User: The target is a DRBM domain-containing protein from the fabid plants, possibly just one domain of it, and the binder is a nanobody.

Target sequence: MTSFLCLLPQVLFNVKHVSQSNIVELDGACYDNNWILPTYRVSPSDGGFQADVTVKGMEFECSSVGGLCSNPREARESAAAQVLAKLRSMAGQA

Starting nanobody: QVQLQESGGGLVQAGGSLRLSCAASGSISIFSPYGWYRQAPGKEREFVAGIMFLGSTDYADSVKGRFTISRDNAKNTVYLQMNSLKPEDTAVYYCAVRTGGGGPPPLSLASAYNYWGQGTQVTVSS

Folding the sequences together gives this model.
Amino acid sequence: MTSFLCLLPQVLFNVKHVSQSNIVELDGACYDNNWILPTYRVSPSDGGFQADVTVKGMEFECSSVGGLCSNPREARESAAAQVLAKLRSMAGQA
Amino acid sequence: QVQLQESGGGLVQAGGSLRLSCAASGSISIFSPYGWYRQAPGKEREFVAGIMFLGSTDYADSVKGRFTISRDNAKNTVYLQMNSLKPEDTAVYYCAVRTGGGGPPPLSLASAYNYWGQGTQVTVSS
């Protein structure tokens, strides 16, 4: 005796909604391309946290600094977003 | 969901050329490596060529020097330029992609590709 159908149409609609994480996306990109996994450094700054991140491959190195954030994980997410933007820009150049 | 659509297959005489295209759509990462595979009737699917995000490539020995894989990241499209075609190149050609941490190298590892196209027929007559 299962109420599965009553929950599936509405309540479970958002189960497929997955939070985007720049850290996870950057790890996946590195893994898929056989790059060294990202190296983060988080520093206290002006009452918050700021991170830098470096990605290295065989023939390149790319790094970025993120914004000032309230905690270390948000700082790492911000830095990952910046390096992902740089990587996308590199791929778009002819 | 990711969808891959191959095009550009057809009938060509030995010594001729074809260019295959693979258009990717859906939740695709620009960082994803792509591969081309082929399968002839009665044979196992085999690796043809692969390409990483920043252009590093790999080829099966049987196609080196004749086939070239390339990508246009702005269009989410991968190409296979096939020159000096031989009857033994006759097969259905499949495009595949590794996305969302689909797997590590090598590019010839078929199990690392998590999405596949429906295929396009290439027939090389003598």

What is the site like?

Reply: It is mostly helical, with a polar stretch at target D32, N33 and N34 beside a hydrophobic patch including A29, W35, F60, L84, L87, M90 and A91. The nanobody's CDR1 and CDR2 reach both, while CDR3 follows the polar stretch. Numbering is sequential along each chain, not an antibody scheme. All structures and changes in binding here are computed, not measured.

User: What does S56P+D58E+P105V do to the nanobody?

Reply: This candidate is predicted to bind more tightly and becomes the parent sequence. In CDR3, P105 rests against target N34, whereas V105 makes a backbone hydrogen bond to it. Binder R98 gains a bond to target D32's backbone, while G102 loses its bond to D32. CDR2 positions 56 and 58 make no lasting contact before or after, though their contribution cannot be excluded.

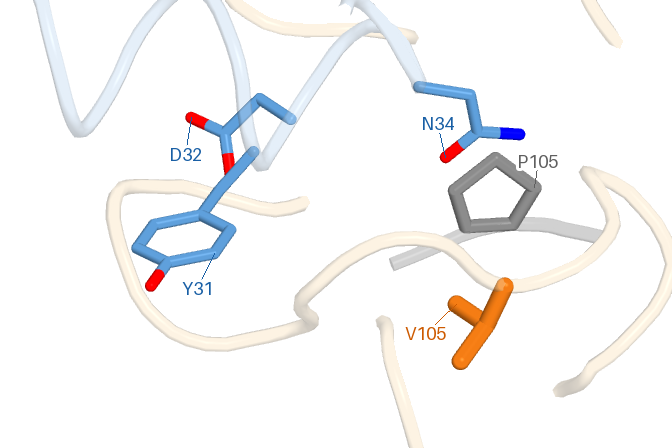
P105V is shown near target Y31, D32 and N34, with the old side chain gray, the new one orange and target residues blue. The close-ups each come from a single predicted structure, whose polar contacts are dashed; the discussion ignores those that don't recur across predictions.

User: And P33N+G100K+P104S?

Reply: It is predicted to bind much more weakly, and no reliable complex emerges. In the parent, P33 and G100 contact target D32, and P104 meets target N34. Replacing prolines and a glycine may disturb the loops' shapes.

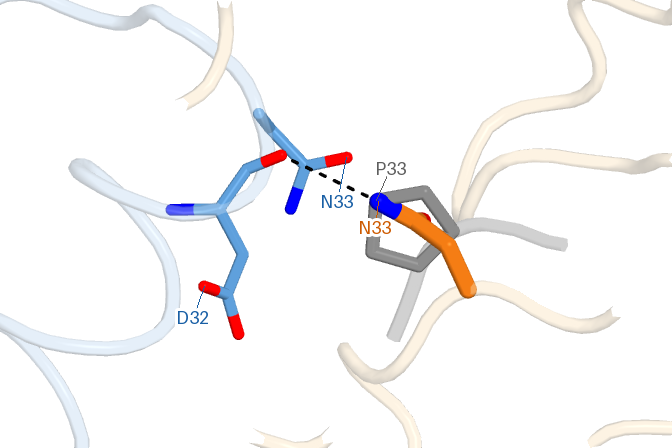
P33N is shown beside target D32 and N33.

User: How does F31K+F53G+G103D fare?

Reply: Much weaker binding is predicted, with the nanobody's placement uncertain. Binder F31 and F53 normally cover the hydrophobic patch, both touching target L87, while G103 only grazes the target. Trading those rings for a charge and a gap plausibly leaves the patch poorly covered.

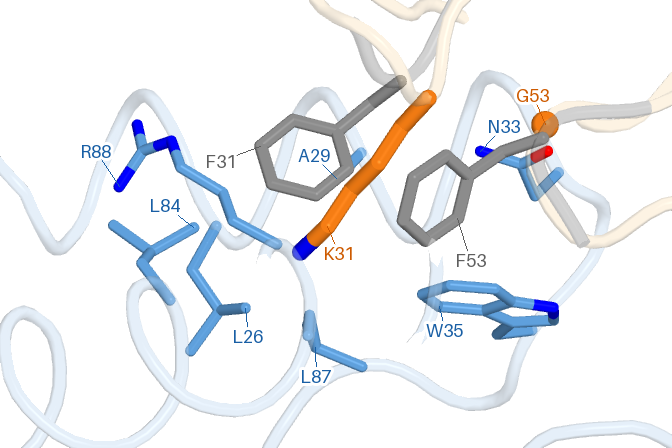
F31K+F53G is laid onto the parent's pose near target A29, W35 and L87.

User: What about S32A+P33R+M52L+N114D?

Reply: The candidate is predicted to bind much more weakly, without a dependable structure. The parent's P33 lies against target D32, which S32 just brushes; M52 meets target N33 and N34, and N114 has no stable contact. Arginine might seem suited to D32, but any benefit is invisible in this combination.

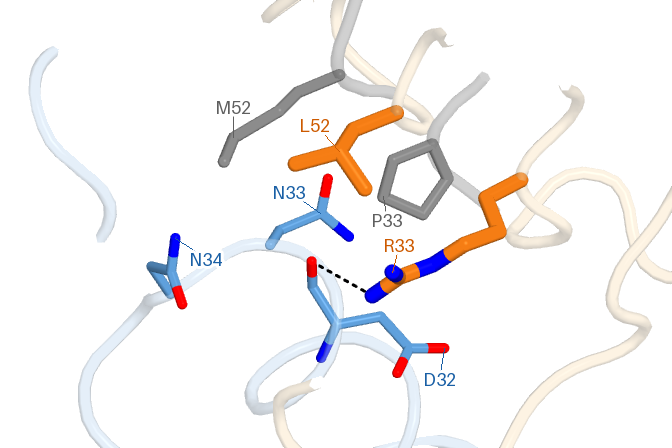
P33R+M52L is shown with target D32, N33 and N34.

User: What happens with P33G+F53L+R98S+G103Y?

Reply: Predicted binding is much weaker, and the model cannot place the nanobody confidently. Serine is probably too short for R98's bond to target D32's backbone. The mutations also remove the P33 and F53 rings and add bulk at 103, so the cause is unresolved.

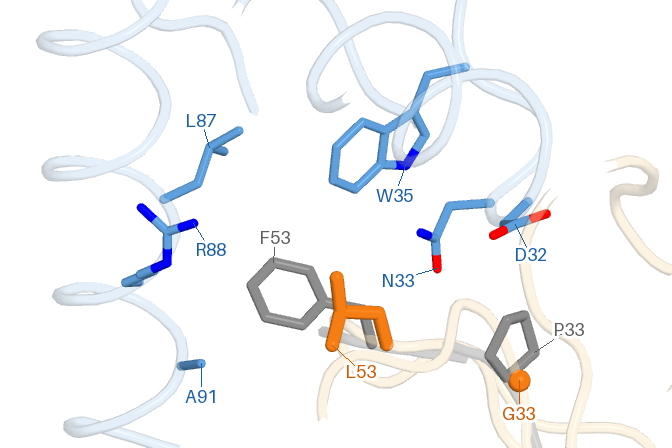
F53L+P33G is overlaid on the parent's pose near target D32, W35 and L87.

User: And F31W+R98L+G101D+P104S?

Reply: This one is predicted to bind much more weakly, with no trustworthy arrangement. Tryptophan may crowd F31's place among target A29, L84 and L87, and leucine lacks R98's hydrogen-bonding groups. Binder D101 could also repel nearby target D32.

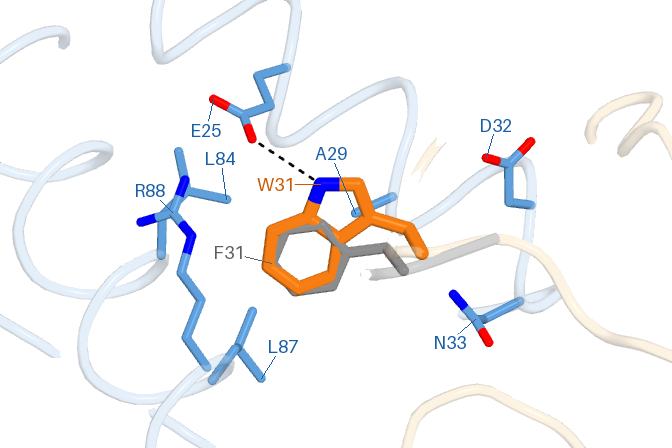
F31W is shown among target A29, L84, L87 and R88.

User: What comes of M52D+R98Y+P104T?

Reply: The prediction is much weaker binding, with no settled complex. The parent's M52, R98 and P104 all contact the target's D32 to N34 stretch. Swapping a positive charge for tyrosine while adding a negative one may be unfavorable near that aspartate.

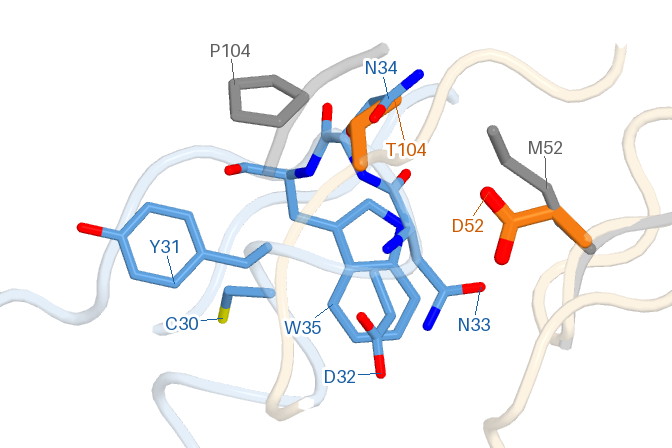
M52D+P104T is laid onto the parent's pose beside target D32, N33 and N34.

User: How about M52L+F53I+L54F+G102F?

Reply: Predicted to bind more tightly, it becomes the parent sequence. Binder F54 keeps leucine's contacts with target W35, F60 and M90 and adds L87 and A91. I53 gives up target L87 but keeps its backbone bond to N33. L52 retains only target N33, F102 skims Y31, and framework N73 gains a bond to target A91's backbone. The ring at 54 may cover the patch better, although no mutation is isolated.

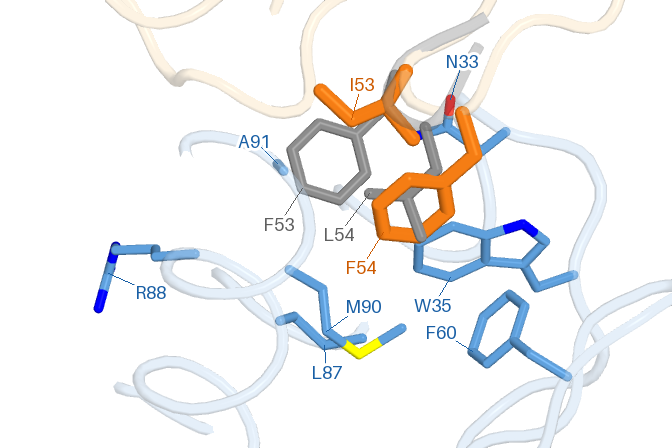
L54F+F53I is shown against target W35, F60, L87, M90 and A91.

User: What does F31N do alone?

Reply: It is predicted to bind much more weakly, leaving the docking uncertain. Binder F31 nestles among target A29, L84, L87 and R88, and a small polar amide probably cannot replace that nonpolar surface.

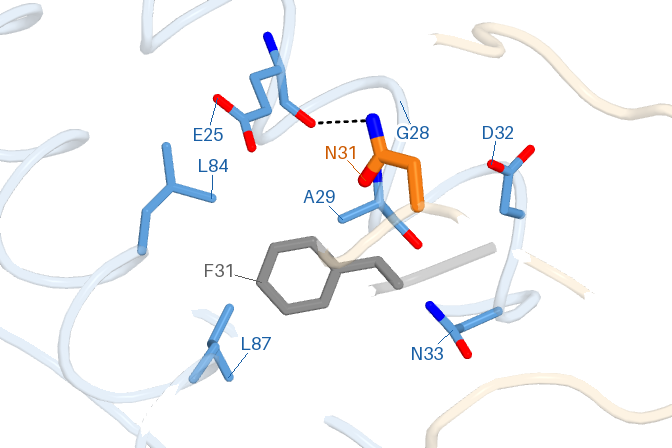
F31N is shown near target A29, N33, L84 and L87.

User: And F31Y+P33L+P104F?

Reply: Binding is predicted to be much weaker, and no credible complex forms. Tyrosine could bury a hydroxyl in F31's hydrophobic niche, but the prolines touching target Y31, D32 and N34 are also replaced, so tyrosine cannot be singled out.

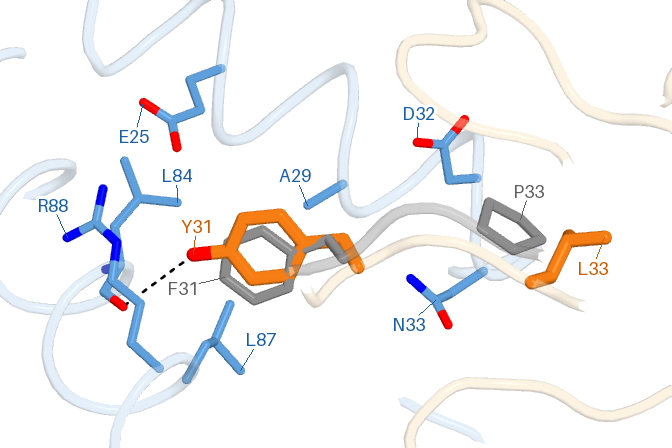
F31Y+P33L is shown with target A29, D32, N33 and L87.

User: What about F54W+R98W+P104K+V105P?

Reply: The model predicts much weaker binding and offers no reliable placement. Tryptophan may be too large for F54's position against target W35 and F60. Meanwhile, CDR3 loses the arginine that bonds to target D32, and its proline shifts by one position.

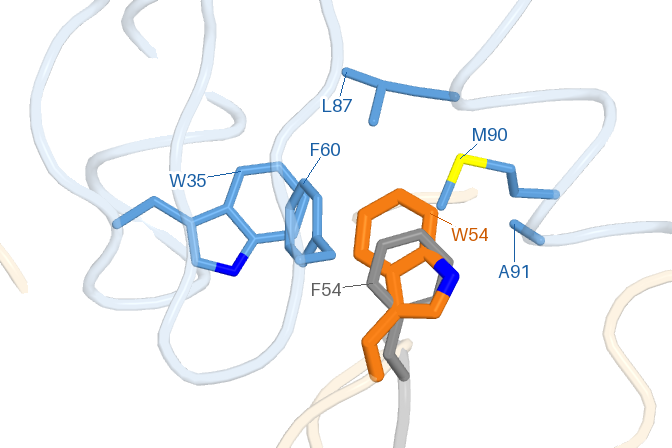
F54W is overlaid on the parent's pose near target W35, F60 and M90.

User: How does F31S fare?

Reply: This candidate is predicted to bind much more weakly, its position unresolved. Like asparagine, serine would leave target L84 and L87 without their hydrophobic partner, suggesting that binder F31 is an anchor.

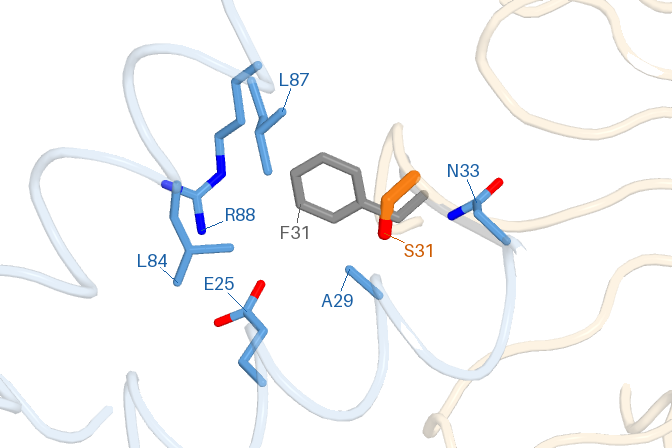
F31S is shown near target A29, L84 and L87.

User: And F31M+L52F+I53A+P104A?

Reply: It is predicted to bind more weakly. Binder M31 keeps target A29 and L87 and reaches W35, but loses L84 and R88. A53 loses target A91, A104 loses Y31, and R98's bond to D32 disappears. F52 adds target D32 and N34, apparently too little to compensate.

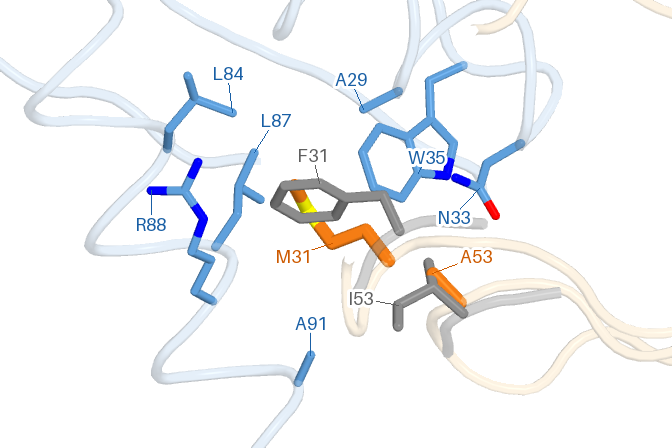
F31M+I53A is shown with target A29, W35, L87 and A91.

User: What happens with V105G?

Reply: The candidate is predicted to bind much more tightly and is the new parent sequence. In the preceding parent, V105 only grazes target N34, whereas G105 makes a backbone hydrogen bond to it. Binder R98 now also bonds to N34, and P33 reaches target N33. Glycine's small size and flexibility probably let CDR3 settle closer.

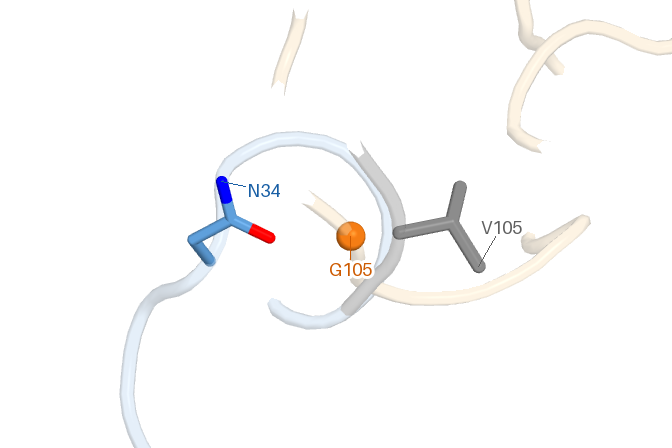
V105G is shown beside target N34.

User: What does R98K do?

Reply: Weaker binding is predicted. Lysine keeps the charge and the bond to target D32's backbone but loses the bond to N34. Arginine's branched tip seems better at bridging both.

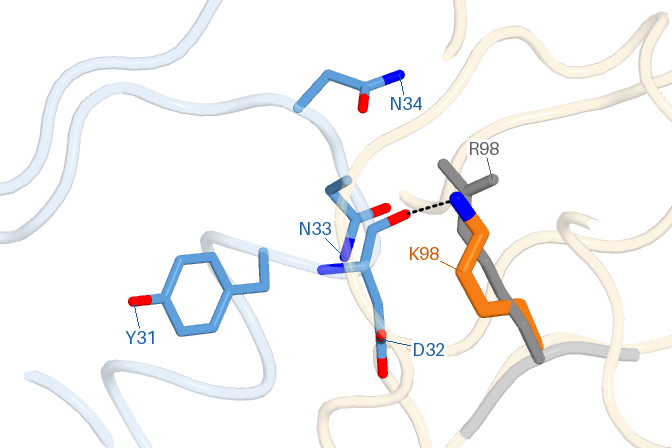
R98K is shown near target D32 and N34.

User: And R98K+G105V+N114D?

Reply: This combination is predicted to bind much more weakly. Neither K98 nor V105 keeps a lasting contact, and binder G100 and G101 lose their backbone bonds to target D32, suggesting that CDR3 loosens. Position 114 stays off the interface, so contacts do not explain its role.

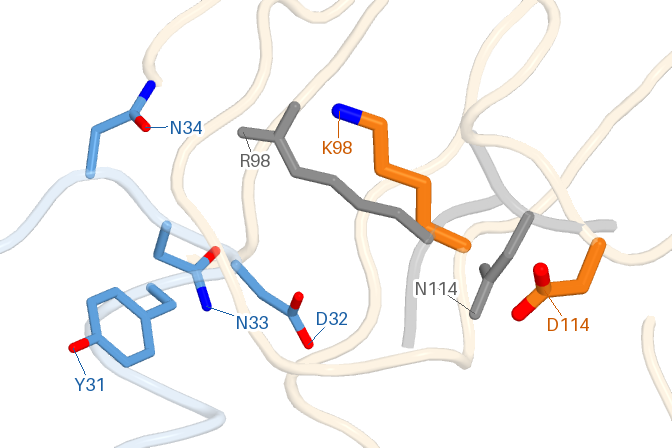
R98K+N114D is shown with target Y31, D32 and N34.

User: How about I30V+R98K+G105V?

Reply: It is predicted to bind more weakly. In CDR1, V30 touches target Q93 where I30 touches A91. Binder K98 forms a salt bridge with target D32, but the bonds from 98 and 105 to N34 and from G100 and G101 to D32 are lost. One charge pair apparently cannot replace that network.

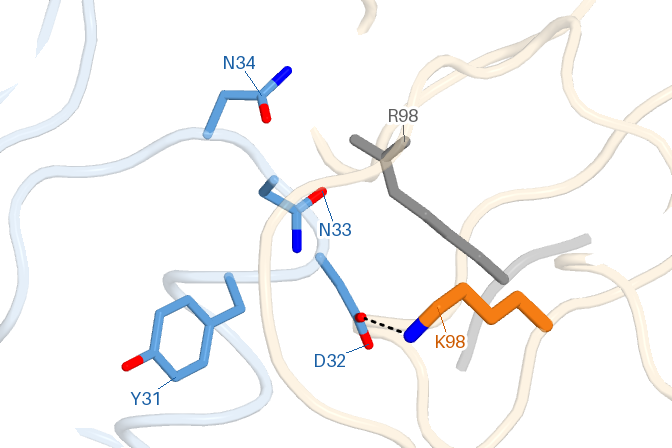
R98K is shown beside target D32, N33 and N34.

User: Which design is best overall?

Reply: The V105G candidate, which has a confidently modelled interface and is predicted to bind much more tightly than the start. It carries M52L+F53I+L54F+S56P+D58E+G102F+P105G.

Final sequence: QVQLQESGGGLVQAGGSLRLSCAASGSISIFSPYGWYRQAPGKEREFVAGILIFGPTEYADSVKGRFTISRDNAKNTVYLQMNSLKPEDTAVYYCAVRTGGFGPGPLSLASAYNYWGQGTQVTVSS

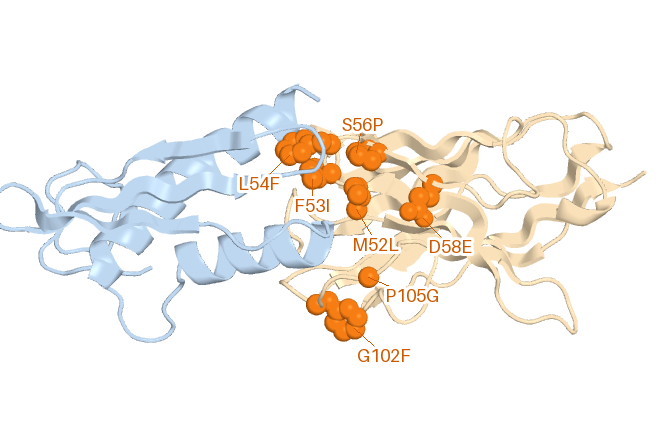
The final complex shows the target in pale blue and the binder in pale orange, with side chains that differ from the start as orange spheres.

User: What does this target want from a binder?

Reply: On the hydrophobic patch, the predictions favor phenylalanine at binder 31 against target A29, L84 and L87. They also favor L52, I53 and F54 as a group, with the latter two covering target W35 and its neighbors. Along the polar stretch, they favor arginine at 98 bridging target D32 and N34, glycine at 105, and a CDR3 backbone free to hydrogen-bond to D32.

They disfavor small polar residues at 31, lysine at 98 and valine in place of G105. Keeping binder P33 and P104 also looks prudent, although their replacements appear only alongside other mutations.